The target is a histidine phosphatase family protein from Candidatus Uhrbacteria.

Target sequence: MNYNFTDSVLLVIRHGEFDKFGRMTEDSFKQALSFGQTHLSNITLAGVVISEKIRTLITAATICRGGGAQTDSGFCSLHDSGSDDIAQIKTELIKICLQIIDKNKKGVGGNLLMVTHLPILIAINKEAGGNSALVFPPLSGLMINLDPLSGKFTIIERMC

Starting binder sequence: MSKIDRSEEGIRKLLKKLDKIFKKIEEADNPEERLKLIIKALKVLGFSKSTIKQVEEAWRKLSQ

The predicted pose of the binder on its target:
């Protein structure tokens, strides 16, 4: 395992299911709370990454509520839910990770929750060398190690 | 951030509050009205004032 102090851990998850009236379904609400409790209750988030779509914001908020997680950096945005340009996505994530290192007096990376869309999650999986046959239902995703100095994504585990 | 009642009744009670707000968000035409409603939803979810302020700032940038 080649993890450095400056590496950040990204919990990258597909947003929950919303109905045609823009309401989060009860099943997705329960799943988001459970995800937070399972994955966030023992960690501190350095930040939260979302898109411009409200469904990513509400999903992220519900996950954080479920875990009781607090964030040092607050909410960060990744713009453009319609873009799966992996080079641009990596550039933005690296900038965020470098800001975390710079803000942290020990120079240590942090934990990020990223709530995103299926095409973006597929692009991240491919960039990290993940199995192209994987499917990502709502509120599933990947735990990723990002080395901001090399730009290398490494899959730690799949999150259901 | 406060703990939530994870019982079936607690979850339904919280969803009932949020459903009314989400419906109003879908109907809103004004960006400032939408943001006000989003903030209300975050308060119902139990977020602190400082966290809500950070979300408000990020969301204003996205809405521009």
């Amino acid at each position: 395992m080649n993890y450095n102090f400056t590496d950040s851990v990204l919990l990258v998850i597909r947003h929950g299911e919303f109905d045609k009236f823009g309401r989060m379904t009860e099943d997705s609400f329960k799943q988001a709370l459970s995800f937070g409790q399972t994955h966030l209750s023992n960690i501190t988030l350095a930040g939260v990454v979302i898109s411009e779509k409200i469904r990513t914001l509400i999903t992220a908020a519900t996950i954080c509520r479920g875990g009781g997680a607090q964030t040092d950096s607050g909410f960060c945005s990744l713009h453009d839910s319609g873009s799966d340009d992996i080079a641009q996505i990596k550039t933005e994530l690296i900038k965020i990770c470098l800001q975390i290192i710079d803000k942290n007096k020990k120079g240590v990376g942090g934990n990020l929750l990223m709530v995103t869309h299926l095409p973006i999650l597929i692009a991240i999986n491919k960039e990290a060398g993940g199995n192209s046959a994987l499917v990502f239902p709502p509120l599933s995703g990947l735990m990723i190690n990002l080395d901001p100095l090399s730009g290398k994504f490494t899959i730690i585990e799949r999150m259901c | 951030m406060s703990k939530i009642d994870r019982s079936e009744e607690g979850i339904r009670k919280l969803l009932k509050k949020l459903d009314k707000i989400f419906k109003k968000i879908e109907e809103a035409d004004n960006p400032e009205e939408r943001l006000k409603l989003i903030i209300k939803a975050l308060k119902v979810l139990g977020f602190s004032k400082s966290t809500i302020k950070q979300v408000e700032e990020a969301w204003r940038k996205l809405s521009q």

All structures and outcomes here are computed rather than measured, with each effect judged by comparing predicted interfaces.

## Variant 1: L45E

Does L45E make the starting binder, our first template, stickier to the target? No, it is predicted to be less sticky.

L45, in the binder's second helix, rests against target F29 and A61, and its backbone hydrogen-bonds to target R65. With glutamate there, the complex cannot be modelled reliably. A likely reason is that a charged group gives up favorable contact with water on entering this nonpolar patch. The template keeps L45.

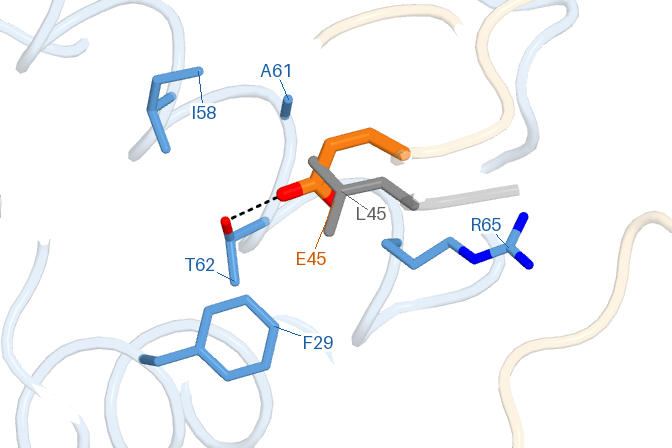
L45E is shown near target F29, A61 and R65, with the old side chain in gray, the new one in orange and target residues in blue. Throughout, dashed lines are the polar contacts of just the one model drawn; the text goes by what most predictions agree on, which may be fewer bonds.

## Variant 2: E26R

I'm tempted to drop E26R from the panel. Would that mean missing a better binder? No, drop it; predicted binding declines.

Binder E26, in the first helix, lies against G22 in a target loop. Arginine reverses the charge and lengthens the side chain, and the variant's placement becomes uncertain. The modest original contact does not explain the decline.

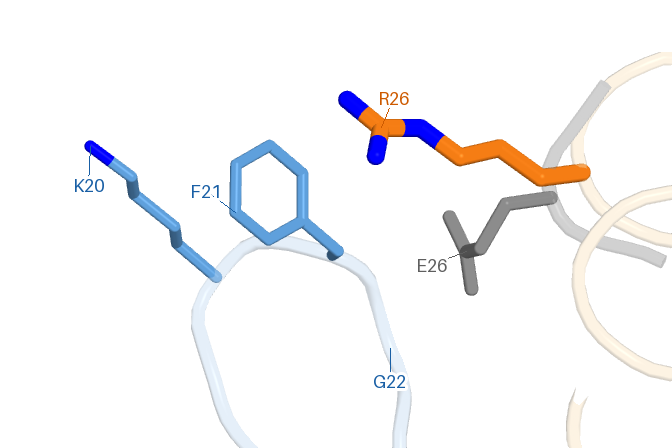
E26R is shown beside target K20, F21 and G22.

## Variant 3: L15N and R34K

Imagine a binder that differs from the template only by L15N and R34K. How would its affinity compare? It is predicted to be lower, so neither edit is kept.

L15, in the binder's first helix, leans on target E26 and F29, while binder R34, in the second, has no consistent contact with the target. The variant yields no dependable arrangement. Asparagine may cover F29 less well than leucine does, but the pair cannot separate that effect from any cost of R34K.

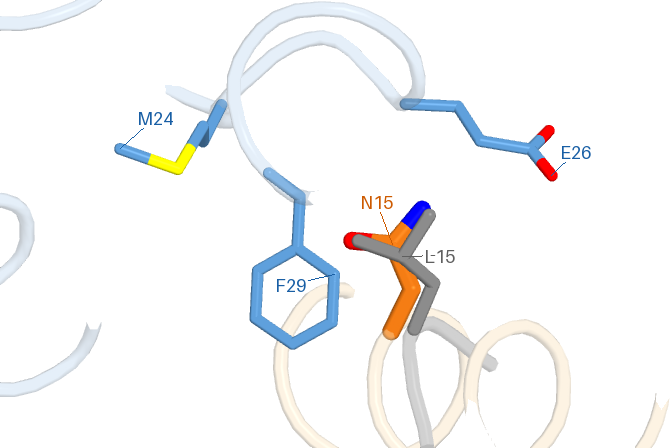
L15N is shown near target M24, E26 and F29.

## Variant 4: E8Y

Would you keep the E8Y variant or drop it? Drop it; predicted binding suffers badly.

E8, in the binder's first helix, forms a salt bridge with target K30 but also sits near the like charge of target E26. Tyrosine would remove both attraction and repulsion while adding a bulky ring. The lost pairing or the added bulk could be responsible, though the variant's structure is too uncertain to tell.

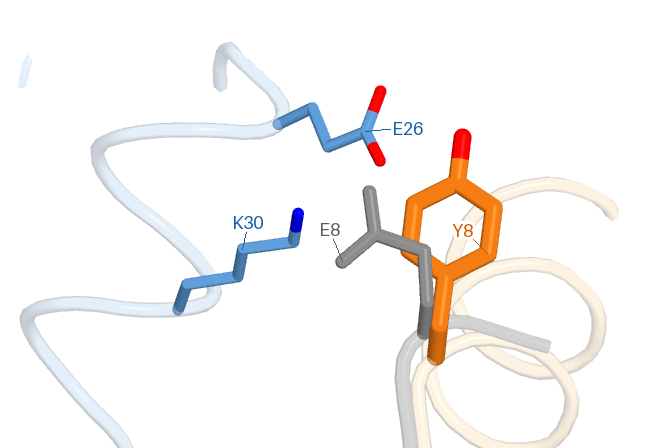
E8Y is shown with target E26 and K30.

## Variant 5: L45K

Is this binder improved by L45K? It appears not; predicted binding worsens sharply.

Lysine puts a positive charge where binder L45 meets target F29 and A61, close to the already positive target R65. No trustworthy complex emerges. Since both charges fare poorly here, the site probably needs a nonpolar side chain, and repulsion from R65 may add to lysine's cost. L45 stays.

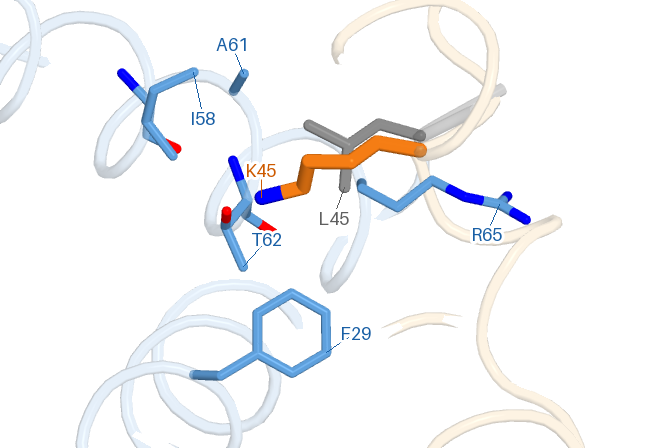
L45K, laid onto the earlier design's pose, is shown near target F29, A61 and R65.

## Variant 6: R12Y and E26L

Do R12Y and E26L strengthen binding to the target? No, binding is expected to get weaker.

In the template's first helix, R12 makes a salt bridge with target E26, and the binder's own E26 touches target G22. The edits replace both charged residues with uncharged, more hydrophobic ones, and the model cannot place the result with confidence. Losing the bridge may contribute, but neither edit is tested alone. Both are discarded.

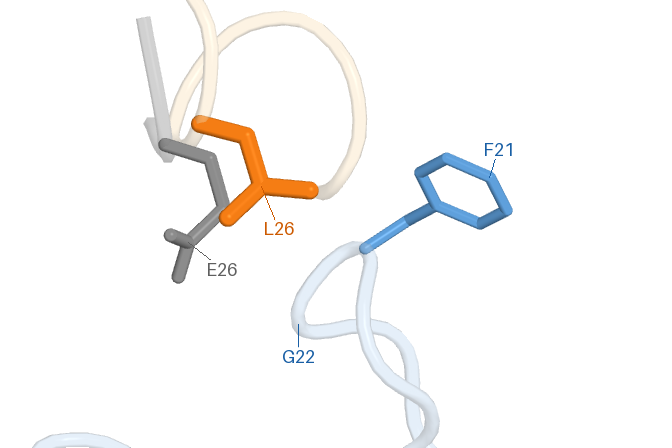
E26L is shown beside target F21 and G22.

## Variant 7: L15H

Does L15H make this binder stickier to the target? Yes, it is predicted to be stickier, and this variant becomes the template.

Binder H15 keeps leucine's contacts with target E26 and F29, reaches target T25, and hydrogen-bonds to the backbone of target M24 and E26. Histidine probably suits this boundary between loop and helix because its ring offers both a packing surface and polar nitrogens.

Elsewhere, binder D19 gains a salt bridge with target R23, and binder Q54 a hydrogen bond to the backbone of target D72. Binder R12 loses its bridge, and binder I4 and L62 lose contact with target L33 and E52, respectively. Even a single edit can adjust distant parts of a modelled interface.

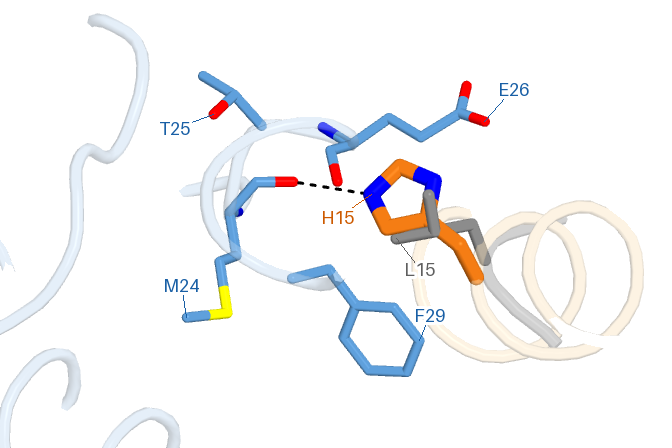
L15H is shown with target M24, T25, E26 and F29.

## Variant 8: H15T and L42V

Would dropping the variant with H15T and L42V mean missing a better binder? No, drop it; computed binding declines.

Binder T15 only grazes target F29 and makes none of histidine's backbone hydrogen bonds. In the binder's second helix, L42 has little contact with target A61, whereas V42 settles against target L57. The whole binder shifts, losing the contacts of its M1 and S2 with target R65 and its E8 bridge to target K30, while its L14 and V44 pick up R65. Threonine may be too short to replace histidine, although L42V could also drive the shift.

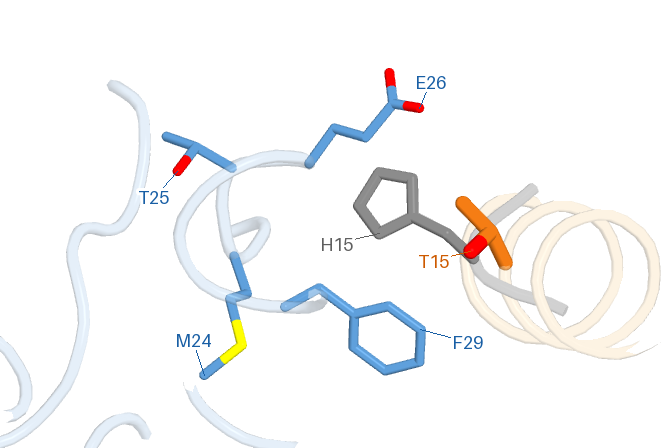
H15T is shown near target M24, T25, E26 and F29.

## Variant 9: I38W

How would the affinity of a binder carrying I38W compare with the template's? It is predicted to be much lower.

I38, in the binder's second helix, nestles against target I54 and L57. Tryptophan is also hydrophobic, yet the variant has no convincing docked position. Its large, rigid ring system probably does not fit the space that isoleucine fills. The template keeps I38.

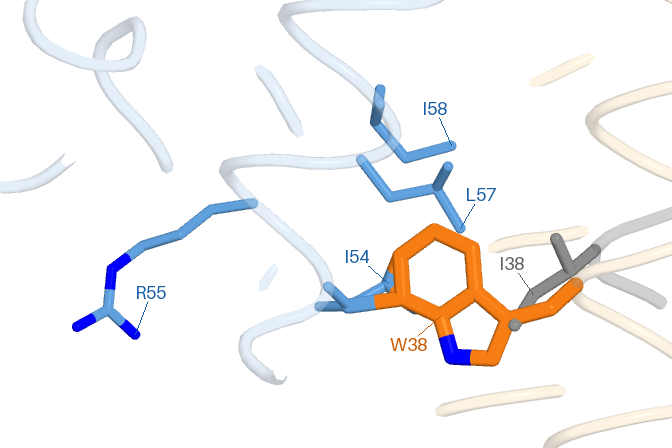
I38W is shown near target I54, L57 and I58.

## Variant 10: S2G

Would you keep the S2G variant or drop it? Either way; predicted binding is about the same, and the template stays as it is.

S2, in the binder's N-terminal loop, hydrogen-bonds to target R65 through both its backbone and its side chain. Glycine retains only the backbone interaction. The serine hydroxyl therefore seems to add little, perhaps because water can readily take its place.

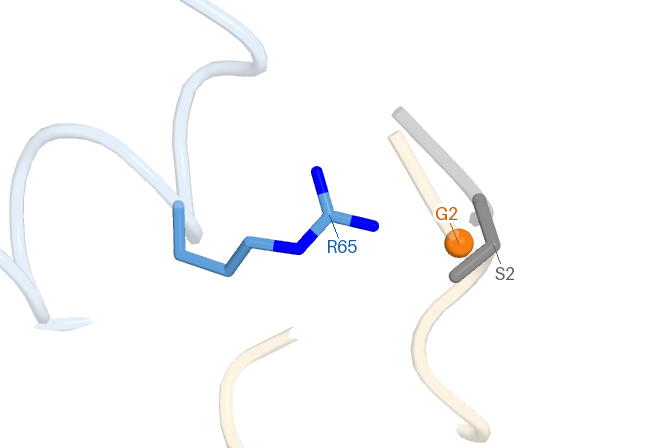
S2G is shown beside target R65.

## Variant 11: K3Y and W59D

Is this binder improved by K3Y and W59D? It appears not; modelled binding worsens, and both edits are left behind.

Binder position 3, in the N-terminal loop, only brushes target R65 as either lysine or tyrosine. W59, in the binder's third helix, spreads across target I50, E52, I54 and L57, whereas D59 makes no lasting contact. Aspartate is too small and polar to cover that mostly hydrophobic surface, and target E52 may repel it. Binder F47 and T51 gain contact with target F75, but binder I38 loses target L57. W59D is the likelier cause, though it is not isolated.

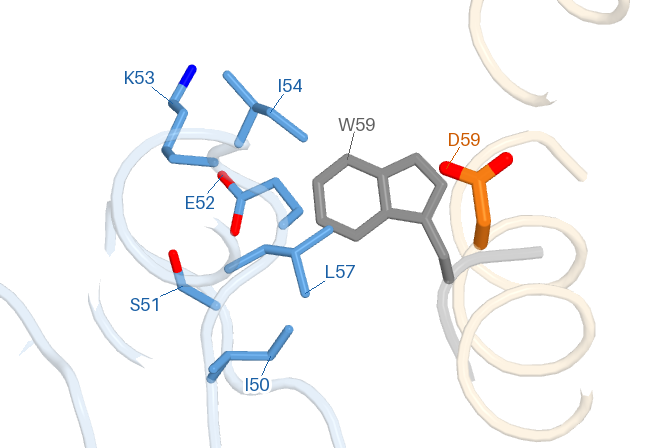
W59D is shown near target I50, E52, I54 and L57.

## Variant 12: H15V and E26M

Do H15V and E26M strengthen binding? No, binding is predicted to get much weaker, so the template is unchanged.

Binder H15 supplies hydrogen bonds to the target backbone and packs against target F29, while binder E26 touches target F21 in this template. The variant's binding arrangement is unresolved. Valine has neither histidine's reach nor its polar atoms, which could explain the loss, but methionine's share is unknown.

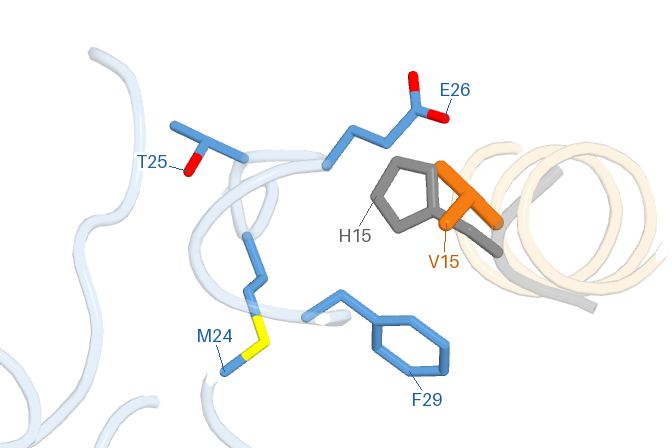
H15V is shown near target M24, T25, E26 and F29.

## Variant 13: A58I

Does A58I make this binder stickier? Yes, according to the prediction, and the edit joins L15H in the template.

A58, in the binder's third helix, touches only target F75. Isoleucine extends along that target strand to C76 and L78, apparently filling space that alanine leaves empty. Binder I4 and L62 also regain their earlier contacts. The gain comes despite binder H15 losing its hydrogen bond to the backbone of target E26, and binder I38 again parting from target L57.

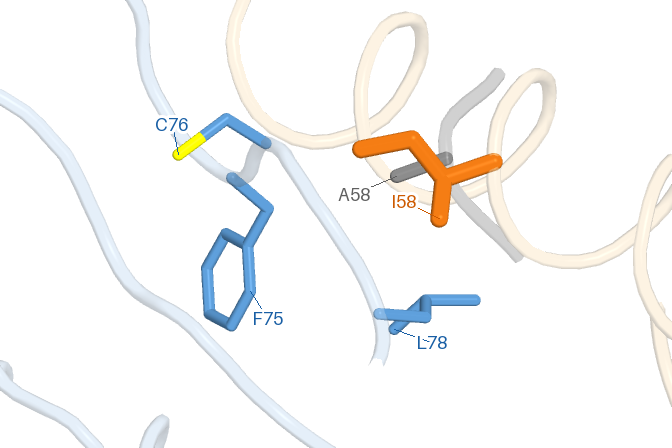
A58I is shown with target F75, C76 and L78.

## Variant 14: H15N and L45E

I'm tempted to drop the variant with H15N and L45E. Would I miss a better binder? No, drop it; predicted binding falls steeply.

In the template, H15 hydrogen-bonds to the backbone of target M24 and lies against target T25, E26 and F29. Binder L45 contacts target F29, A61 and R65. The variant cannot be positioned reliably. Both edits remove packing around F29 and could weaken the same patch. L45E already fares poorly alone, so the additional cost of H15N is unclear.

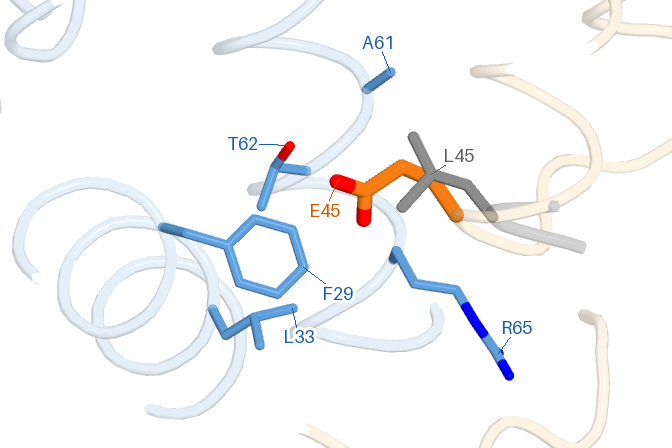
L45E, laid onto the earlier design's pose, is shown near target F29, A61 and R65.

## Variant 15: E26K and Q54N

Imagine a binder that differs from the template only by E26K and Q54N. How would its affinity compare? It is predicted to be higher, and both edits are carried forward.

Binder K26 touches target F21, just as glutamate does. In the binder's third helix, Q54 hydrogen-bonds to the backbone of target S73 and G74, whereas the shorter N54 rests on G74 and bonds to the backbone of target F75. That shorter reach may suit the strand, but neither edit can be credited alone. The contacts do not explain why lysine is accepted at binder position 26 when arginine fares poorly in the starting design.

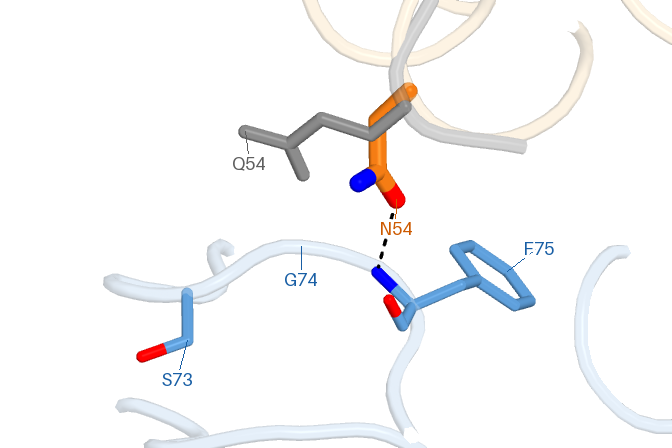
Q54N is shown with target S73, G74 and F75.

## Variant 16: L14E and D19N

Would you keep the variant with L14E and D19N or drop it? Keep it; predicted binding improves, and it becomes the template.

Both edits lie in the binder's first helix. E14 retains leucine's contact with target F29 and adds a salt bridge to target R65, plausibly because its carbon chain can lie against the ring while its charged tip reaches the arginine. N19 still touches target R23 but trades aspartate's salt bridge for a hydrogen bond to the backbone of target M24. Nearby, binder F22 moves from target R23 to M24, and binder K23 gains target F21. The benefit belongs to the pair, since neither edit is tested separately.

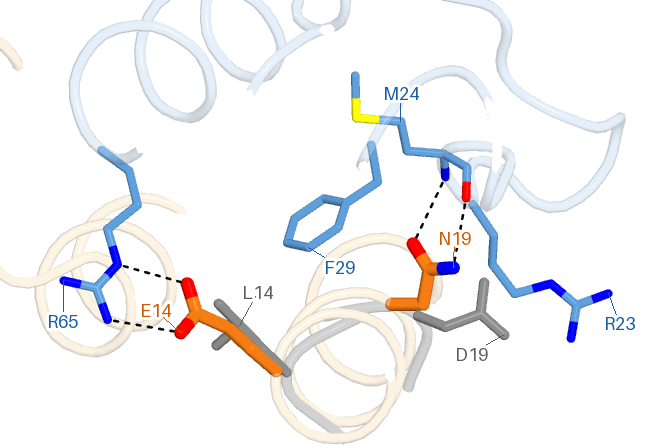
L14E and D19N are shown with target R23, M24, F29 and R65.

## The resulting design

The best design overall carries L14E, L15H, D19N, E26K, Q54N and A58I. It is predicted to bind far better than the starting binder, and its interface is modelled with confidence.

Final sequence: MSKIDRSEEGIRKEHKKLNKIFKKIKEADNPEERLKLIIKALKVLGFSKSTIKNVEEIWRKLSQ

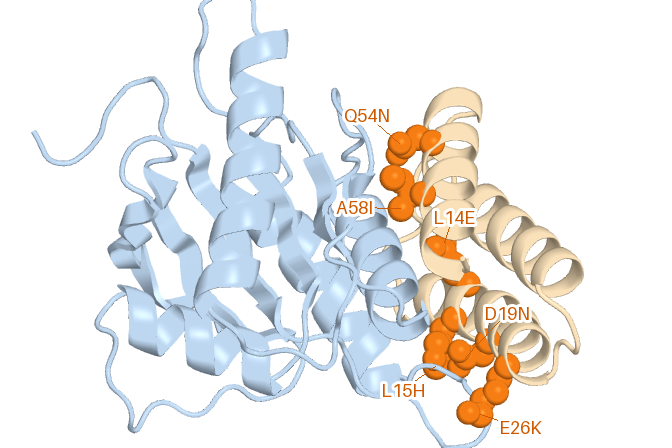
The whole final complex shows the target in pale blue and the binder in pale orange, with side chains that differ from the start as orange spheres.

## What this target wants

The predictions favor a well-fitted hydrophobic core. On the binder, that means leucine at 45 against target A61 and R65, isoleucine at 38 against target I54, isoleucine at 58 on target F75, and probably tryptophan at 59 across target I50, E52, I54 and L57.

Around that core, they favor polar groups that reach a specific partner. Binder H15 has the clearest support, combining packing on target F29 with a hydrogen bond to the backbone of target M24. Binder E14 pairs with target R65, while binder N19 and N54 bond to the backbone of target M24 and F75, respectively. These three and binder K26 are supported only as parts of paired edits. The hydroxyl of binder S2 appears dispensable.

The predictions argue against either charge at binder position 45, tryptophan at 38, arginine at 26 and tyrosine at 8, even though E8's salt bridge is absent from the final model. With less certainty, because other edits accompany them, they also disfavor aspartate at 59 and the smaller asparagine, threonine and valine at 15.